A minibinder for an Arthrobacter BON domain-containing protein

The binder covers a short helix and neighbouring loops on its target, a BON domain-containing protein from Arthrobacter. The helix offers several small nonpolar side chains alongside an arginine and an asparagine, and the following loop carries a leucine.

Target sequence: MPVQSSDDIDPRLNAVLAATVGPGSLDPDGTIELTVIVDGTIISGSVVSEEAWSRRQKAQISASGEYGAGVAEDAQEARNNPRLEDQVRFIHFLEPVVVSGGNPIRLNATRVDLRNVAAWSIGRLQYGEM

Starting binder, with 63 residues in three helices: SMTSEEQIEYLLKRLRELVEAKGGTEKQIEFAEGFLKHLEANNYTKEEQIESFEIFILVLKKA

Here is the predicted structure of the unmutated complex.
Amino acid sequence: MPVQSSDDIDPRLNAVLAATVGPGSLDPDGTIELTVIVDGTIISGSVVSEEAWSRRQKAQISASGEYGAGVAEDAQEARNNPRLEDQVRFIHFLEPVVVSGGNPIRLNATRVDLRNVAAWSIGRLQYGEM
Amino acid sequence: SMTSEEQIEYLLKRLRELVEAKGGTEKQIEFAEGFLKHLEANNYTKEEQIESFEIFILVLKKA
Repeated sequence: MPVQSSDDIDPRLNAVLAATVGPGSLDPDGTIELTVIVDGTIISGSVVSEEAWSRRQKAQISASGEYGAGVAEDAQEARNNPRLEDQVRFIHFLEPVVVSGGNPIRLNATRVDLRNVAAWSIGRLQYGEM
Repeated sequence: SMTSEEQIEYLLKRLRELVEAKGGTEKQIEFAEGFLKHLEANNYTKEEQIESFEIFILVLKKA
């Protein structure tokens, strides 16, 4: 059985995220432009800290009215249950562009599990000249 | 010549110097030690640990 396929996160990607937007970062407002491939889908945009991402998500939840109130309460409960592992596990995209076979789509705050990243590169998806 | 363990110790010393120079705190050092422990627990080789840590330092240096 391949050992690496079940639990491995690319340690270079993990290090980049940890140093730019993770708990090891020297800049709490740090960002990095990143493009990843997940299950044949390209996801590209500005990556931020979990804290900055959560603030954006809470603002989006609050703007959604009744549904937002219920979701915000659930998110608070999840935060009150501390995790046993305090490592970088997600890429927190602020408002990424997603391309899966056709028209690009912009999403609201989106996070991607690092274990699902098949490929990655620094920088945003570029249009135009090849 | 340096063993892999000595190389990691040297890199941690470089990180501490960098963090101090940039006005950081012990939080960055504690995180970096936990990051290396995580890599070891997930069966990454010492060479992979060193390469990843060098990238971590490179990114912090440019911040």

All structures and outcomes here are computed, and none has been confirmed by experiment. Each variant is built from the best design so far and compared with it. Replacements are always in the binder and carry forward only when the variant ranks better.

Problem. Phe31 touches target Ala18, Pro23 and Gly24, Phe35 touches target Asn14 and Ala15, and Leu60 touches target Ala19, Ser25 and Leu26. What follows from changing phenylalanine 31 to isoleucine, phenylalanine 35 to leucine and leucine 60 to asparagine?

Solution. The variant ranks worse, and its placement is uncertain. Losing two rings and a leucine probably leaves less nonpolar surface to bury.

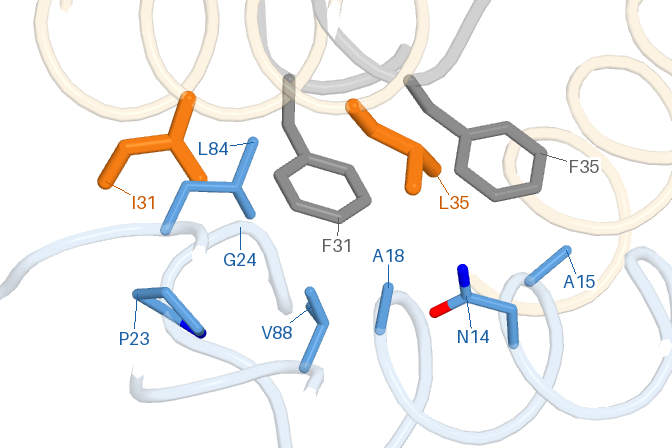
Phenylalanine 31 to isoleucine and phenylalanine 35 to leucine, with old side chains gray, new ones orange and target residues, including Ala15 and Ala18, blue. Dashes in these pictures mark polar contacts in a single prediction; the text goes by what most predictions agree on, which may be fewer bonds.

Problem. Gln28 lies against target Gly24 and Leu26 and hydrogen bonds to the Ser25 backbone, while Phe56 covers target Ala18, Ala19 and Gly24. Asn43 has no steady contact. How do glutamine 28 to tryptophan, asparagine 43 to methionine and phenylalanine 56 to tyrosine fare?

Solution. Predicted binding is reduced, with no reliable arrangement. Bulky tryptophan may fit the target loop poorly, though its effect is not isolated.

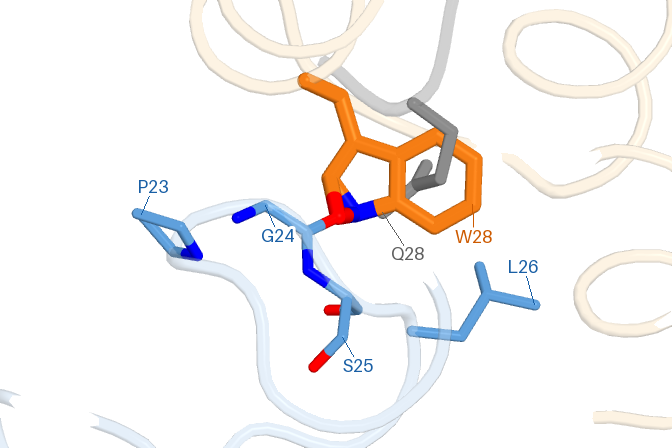
Glutamine 28 to tryptophan beside target Gly24, Ser25 and Leu26.

Problem. Ile55 rests on target Arg12 and Ala15, while Phe31 and Leu60 span the target's helix and loop. What about phenylalanine 31 to aspartate, isoleucine 55 to proline and leucine 60 to glycine?

Solution. The predicted loss is large and the complex is poorly defined. Aspartate puts charge against a nonpolar patch, and proline and glycine probably weaken the binder's third helix.

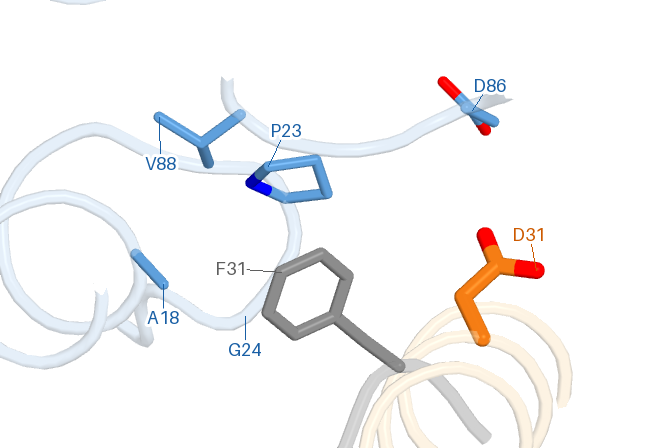
Phenylalanine 31 to aspartate, overlaid on the earlier complex near target Ala18 and Pro23.

Problem. Binder Gly24 grazes target Leu26. Tyr44 touches target Pro11 and hydrogen bonds to the Ile9 backbone, and Phe56 and Leu60 share target Ala19. What comes of glycine 24 to tyrosine, tyrosine 44 to arginine, phenylalanine 56 to histidine and leucine 60 to phenylalanine?

Solution. This variant is predicted to bind worse and cannot be placed reliably. More polar side chains at 44 and 56 may suit proline and alanine partners less well.

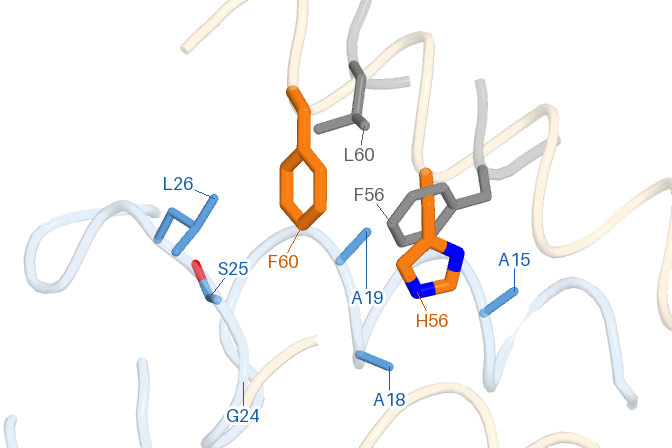
Phenylalanine 56 to histidine and leucine 60 to phenylalanine near target Ala19 and Leu26.

Problem. Ser52 sits against target Pro11, Gly34 brushes target Gln87, and Gln28 and Phe56 both reach target Gly24. What is the effect of glutamine 28 to serine, glycine 34 to tyrosine, serine 52 to phenylalanine and phenylalanine 56 to valine?

Solution. The variant ranks far worse, leaving its contacts uncertain. Two new rings may crowd tight spaces, while the shortened side chains may no longer reach their partners.

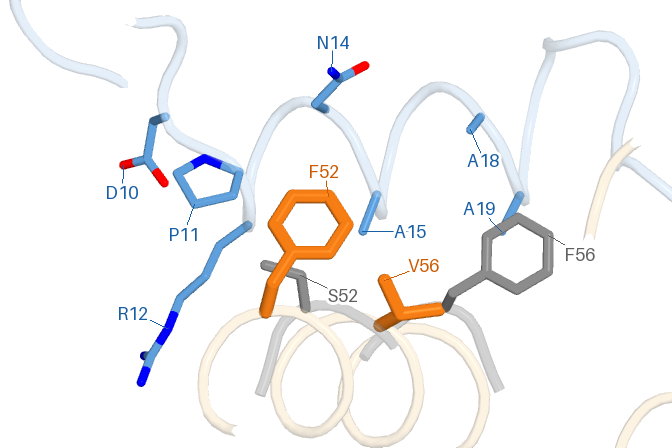
Phenylalanine 56 to valine and serine 52 to phenylalanine, overlaid on the earlier complex near target Pro11 and Ala18.

Problem. Phe56, in the third helix, covers target Ala18, Ala19 and Gly24. What does phenylalanine 56 to tyrosine do alone?

Solution. It is predicted to bind far better and becomes the best design so far. Tyr56 covers target Ala15, Ala18 and Ala19, while Gln28 loses its backbone hydrogen bond. The ring probably sits better on the flat patch formed by these alanines, although no hydrogen bond is seen to explain the hydroxyl's benefit. The earlier loss with Tyr56 therefore likely comes from the accompanying replacements.

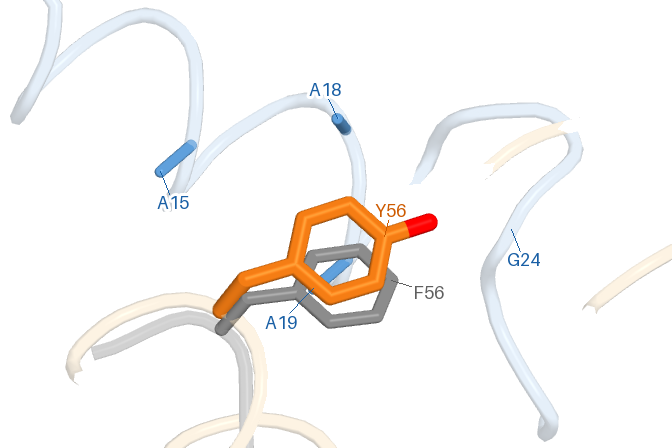
Phenylalanine 56 to tyrosine beside target Ala15, Ala18 and Ala19.

Problem. Gln28 still touches target Gly24 and Leu26, whereas Arg16 and Ile57 lack steady contacts. How do arginine 16 to lysine, glutamine 28 to leucine and isoleucine 57 to alanine compare?

Solution. Predicted binding is greatly reduced, and no clear docking emerges. Leu28 is the likeliest cause, since it puts a branched hydrocarbon where an amide meets the target loop.

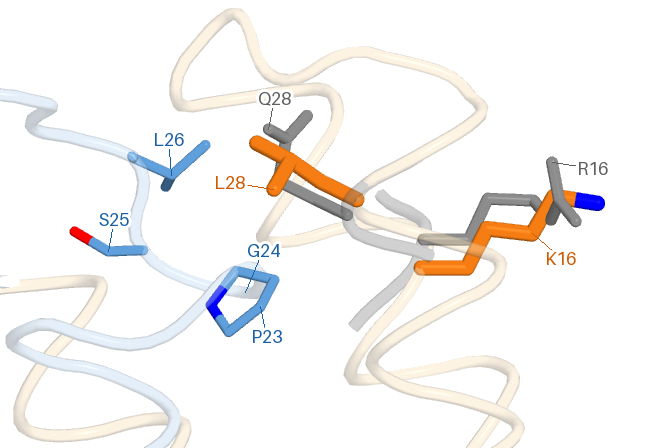
Glutamine 28 to leucine and arginine 16 to lysine, overlaid on the earlier complex with target Gly24 and Leu26.

Problem. Glu51 forms a salt bridge with target Arg12, Ser52 touches target Pro11 and hydrogen bonds to its backbone, and Gln28 meets the target loop. What happens with glutamine 28 to arginine, glutamate 51 to aspartate and serine 52 to glutamate?

Solution. They are predicted to destabilize the complex strongly, and its geometry is uncertain. Glutamate cannot normally donate serine's hydrogen bond, which may contribute, as may arginine's greater length.

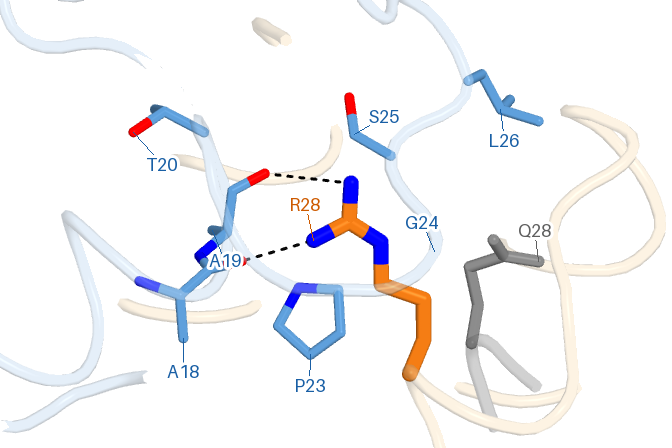
Glutamine 28 to arginine near target Gly24, Ser25 and Leu26.

Problem. His38 touches target Gln87 and Glu51 pairs with target Arg12, while Asn43 and Lys46 have no steady partners. What results from histidine 38 to tyrosine, asparagine 43 to proline, lysine 46 to glutamine and glutamate 51 to aspartate?

Solution. The variant ranks better, and all four replacements carry forward. Tyr38 hydrogen bonds to target Asn14 and touches Val88, Asp51 keeps the salt bridge, and Phe31 leaves target Ala18. The new hydrogen bond may help, or proline may stiffen the binder's loop, but no single replacement can be credited.

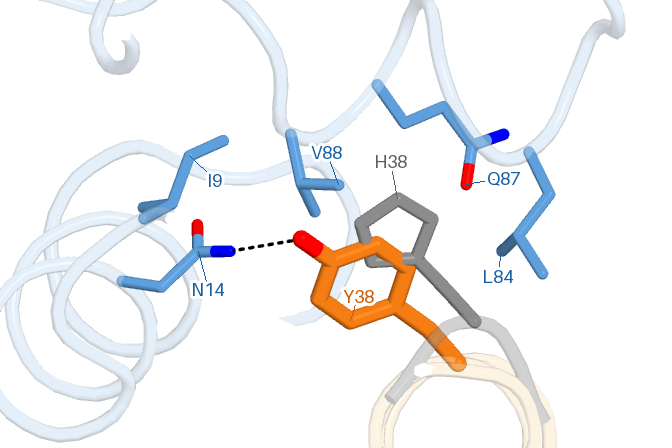
Histidine 38 to tyrosine near target Asn14, Gln87 and Val88.

Problem. Asp51 and Ile55 both meet target Arg12, and Leu60 touches target Ala19 and Leu26. Where do aspartate 51 to tyrosine, isoleucine 55 to leucine and leucine 60 to proline lead?

Solution. They bring a large predicted loss, without a dependable placement. Removing the salt bridge's negative charge and putting proline in a helix are both plausible causes.

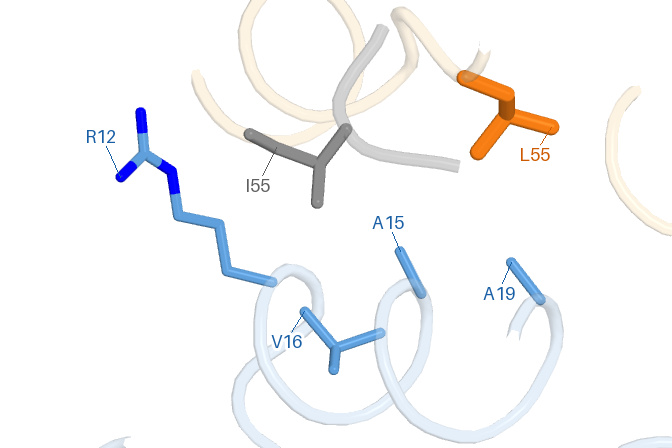
Isoleucine 55 to leucine, overlaid on the earlier complex near target Arg12 and Ala15.

Problem. Gln28 touches target Leu26, Tyr38 bonds to target Asn14, and Asp51 pairs with target Arg12. What about glutamine 28 to methionine, tyrosine 38 to leucine and aspartate 51 to glutamate?

Solution. The variant is predicted to bind far worse, and its contacts are unresolved. Glu51 forms the salt bridge in earlier designs, so the two lost polar groups are likelier causes.

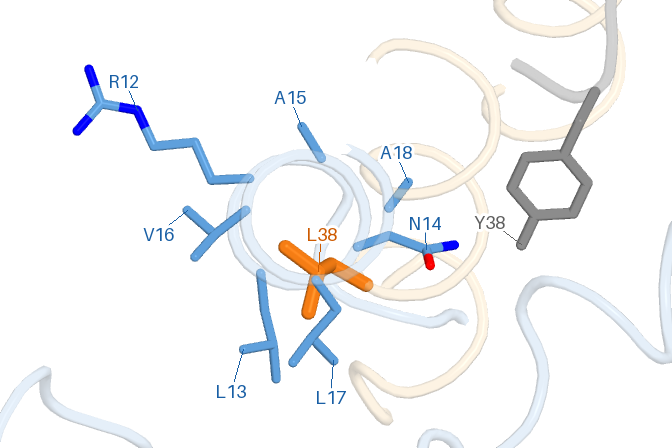
Tyrosine 38 to leucine, overlaid on the earlier complex near target Asn14 and Ala18.

Problem. In the binder's loops, Gly24 grazes target Leu26, Pro43 has no steady partner, and Tyr44 meets target Ile9 and Pro11. Helical Ile55 touches target Arg12 and Ala15. How do glycine 24 to isoleucine, proline 43 to asparagine, tyrosine 44 to leucine and isoleucine 55 to leucine fare?

Solution. Predicted binding is sharply reduced, with no trustworthy arrangement. Leucine cannot supply tyrosine's hydrogen bond, and replacing glycine may strain a turn.

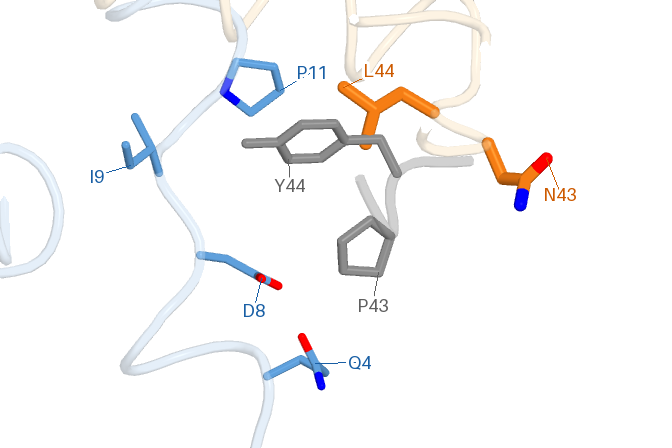
Tyrosine 44 to leucine and proline 43 to asparagine, overlaid on the earlier complex near target Ile9 and Pro11.

Problem. Phe35 and Tyr56 share target Ala15 and Ala18, Val59 touches target Val16, Ala19 and Thr20, and Glu48 brushes target Pro11. What follows from phenylalanine 35 to lysine, glutamate 48 to methionine, tyrosine 56 to tryptophan and valine 59 to glutamate?

Solution. This variant ranks far worse and has no well-defined position. Burying two charges against a largely nonpolar helix face is probably costly, and tryptophan may be too large.

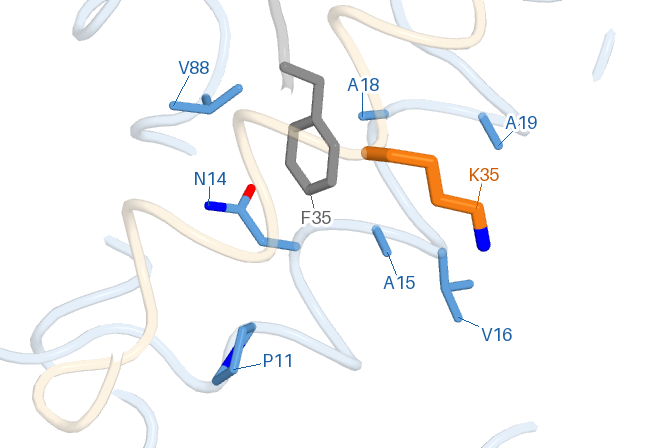
Phenylalanine 35 to lysine, overlaid on the earlier complex near target Asn14, Ala15 and Ala18.

Problem. Gln28, in the second helix, touches target Leu26. What does glutamine 28 to methionine do alone?

Solution. The predicted loss is large, and the docking becomes uncertain. This replacement could thus account for the earlier loss involving Met28. Contact with a leucine does not explain a preference for glutamine, though its amide may suit the nearby loop backbone.

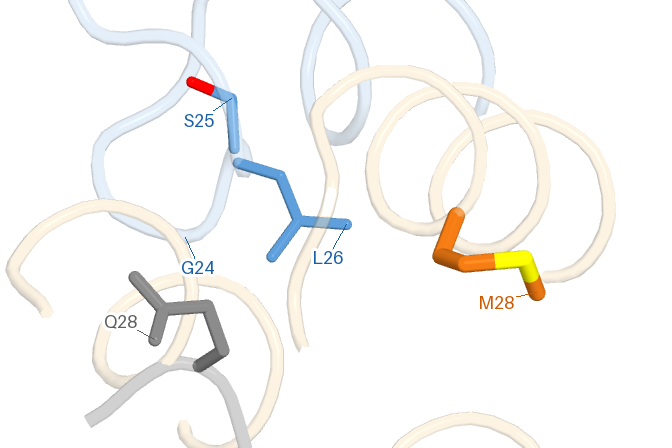
Glutamine 28 to methionine, overlaid on the earlier complex near target Ser25 and Leu26.

Problem. Lys13, in the first helix, makes no steady target contact. What is the effect of lysine 13 to arginine?

Solution. Predicted binding is essentially unchanged, and Lys13 stays. Arginine also finds no partner, so this exchange of like charges probably matters little.

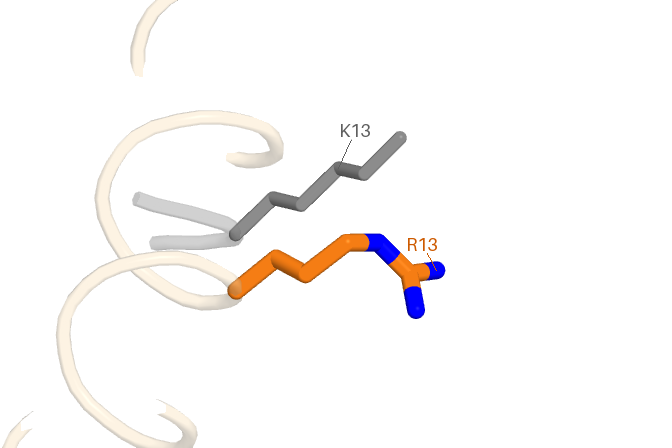
Lysine 13 to arginine, with no target residue close enough to draw.

Problem. Tyr38 bonds to target Asn14 and touches Val88, while Ile50 and Ile57 have no steady target partners. What comes of tyrosine 38 to histidine, isoleucine 50 to glutamate and isoleucine 57 to alanine?

Solution. Predicted binding is improved, and all three carry forward. The binder shifts, placing His38 against target Asn14 and Ala18 and letting Asn42 hydrogen bond to target Asn14. Phe31 moves from target Pro23 and Gly24 to Ala19 and Leu26, and Lys22 loses target Leu26. The isoleucine replacements may change how the helices settle, so the gain cannot be assigned to histidine alone.

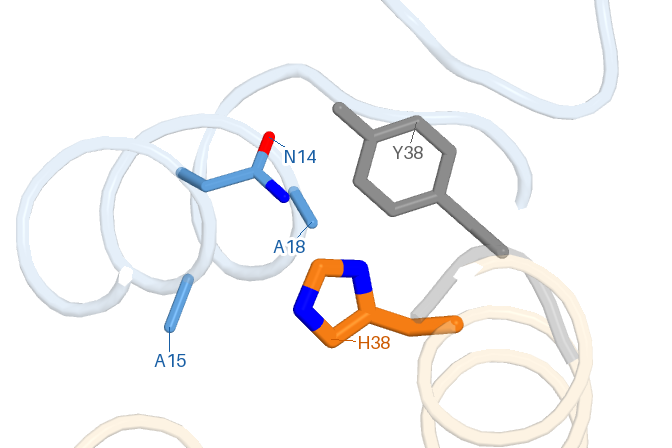
Tyrosine 38 to histidine near target Asn14 and Ala18, with the old binder overlaid on the new complex.

Problem. Lys27 and Glu30 skim the target loop, Phe31 touches target Ala19 and Leu26, and Ile55 touches target Arg12, Ala15 and Val16. How do lysine 27 to tyrosine, glutamate 30 to valine, phenylalanine 31 to valine and isoleucine 55 to phenylalanine compare?

Solution. They are predicted to destabilize the complex greatly, leaving its arrangement unclear. Valine may leave a gap at 31, while phenylalanine may overfill the space at 55.

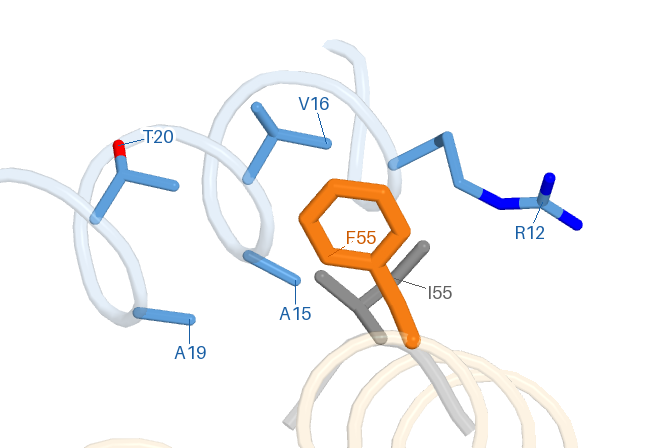
Isoleucine 55 to phenylalanine, overlaid on the earlier complex near target Arg12, Ala15 and Val16.

Problem. Gln28 touches target Leu26, His38 touches target Asn14 and Ala18, and Glu48 rests on target Pro11. What happens with glutamine 28 to lysine, histidine 38 to leucine and glutamate 48 to aspartate?

Solution. The variant ranks far worse, even though Lys28 hydrogen bonds to the target backbone at Pro23 and Ser25. Asp48 keeps its contact, but the binder shifts: Leu38 moves to target Gln87, Phe31 moves to target Pro23 and Pro82, and Asn42 loses its hydrogen bond. The new contacts apparently do not repay those lost along the target helix.

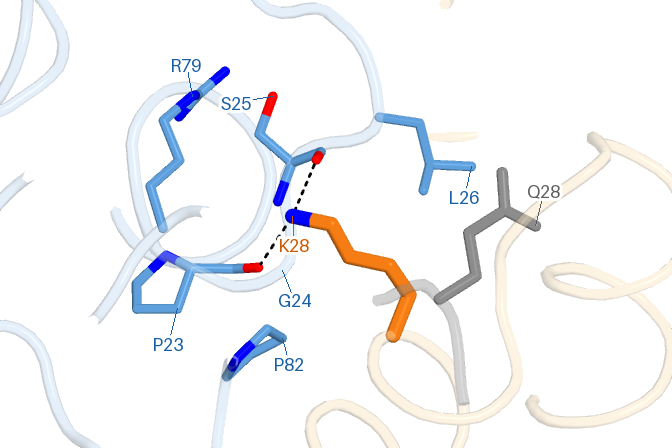
Glutamine 28 to lysine near target Pro23 and Ser25, with the old binder overlaid on the new complex.

Problem. Gln28 and Leu60 both touch target Leu26, and Glu48 touches target Pro11. What results from glutamine 28 to isoleucine, glutamate 48 to aspartate and leucine 60 to phenylalanine?

Solution. A large predicted loss follows. Asp48 keeps its partner, but Ile28 has no steady contact and Phe60 only grazes target Leu26. Looser packing around that leucine probably outweighs new contacts from Lys27 to target Leu26 and Val59 to target Thr20.

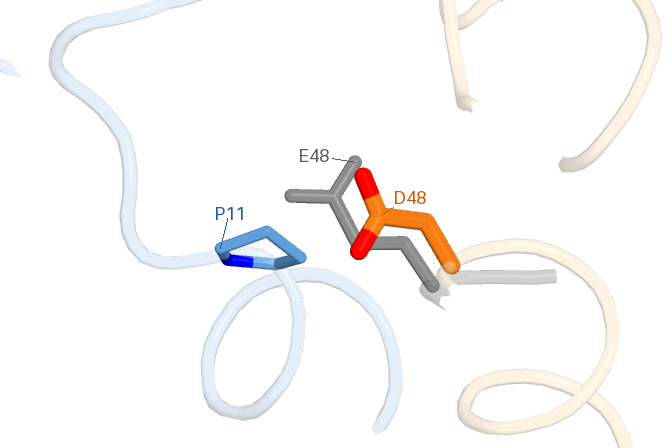
Glutamate 48 to aspartate beside target Pro11.

The best design overall is the variant that restores His38. It differs from the start by Pro43, Gln46, Glu50, Asp51, Tyr56 and Ala57, is predicted to bind far better, and has a confidently modelled interface.

Final sequence: SMTSEEQIEYLLKRLRELVEAKGGTEKQIEFAEGFLKHLEANPYTQEEQEDSFEIYALVLKKA

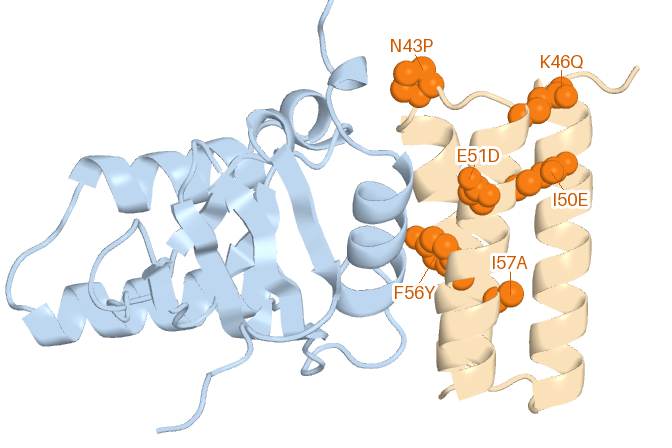
The final complex, with the target pale blue, the binder pale orange and side chains that differ from the start as orange spheres.

The predictions favor a binder that covers the target's alanine-rich helix face and Leu26 with largely nonpolar side chains: rings at 31 and 56, and aliphatic residues at 55, 59 and 60. Single replacements give the firmest evidence, favoring tyrosine over phenylalanine at 56 and glutamine over methionine at 28. Around this patch, the favored design has an acid at 51 for target Arg12, Tyr44 and Glu48 against target Pro11, and the polar side chains of His38, Asn42 and Tyr44 around target Asn14.

Every variant that replaces Gln28 ranks worse, so the predictions favor keeping it. Less certainly, because these replacements come in groups, they disfavor charges at 31, 35 and 59, proline within the third helix, and loss of the rings at 31 and 44.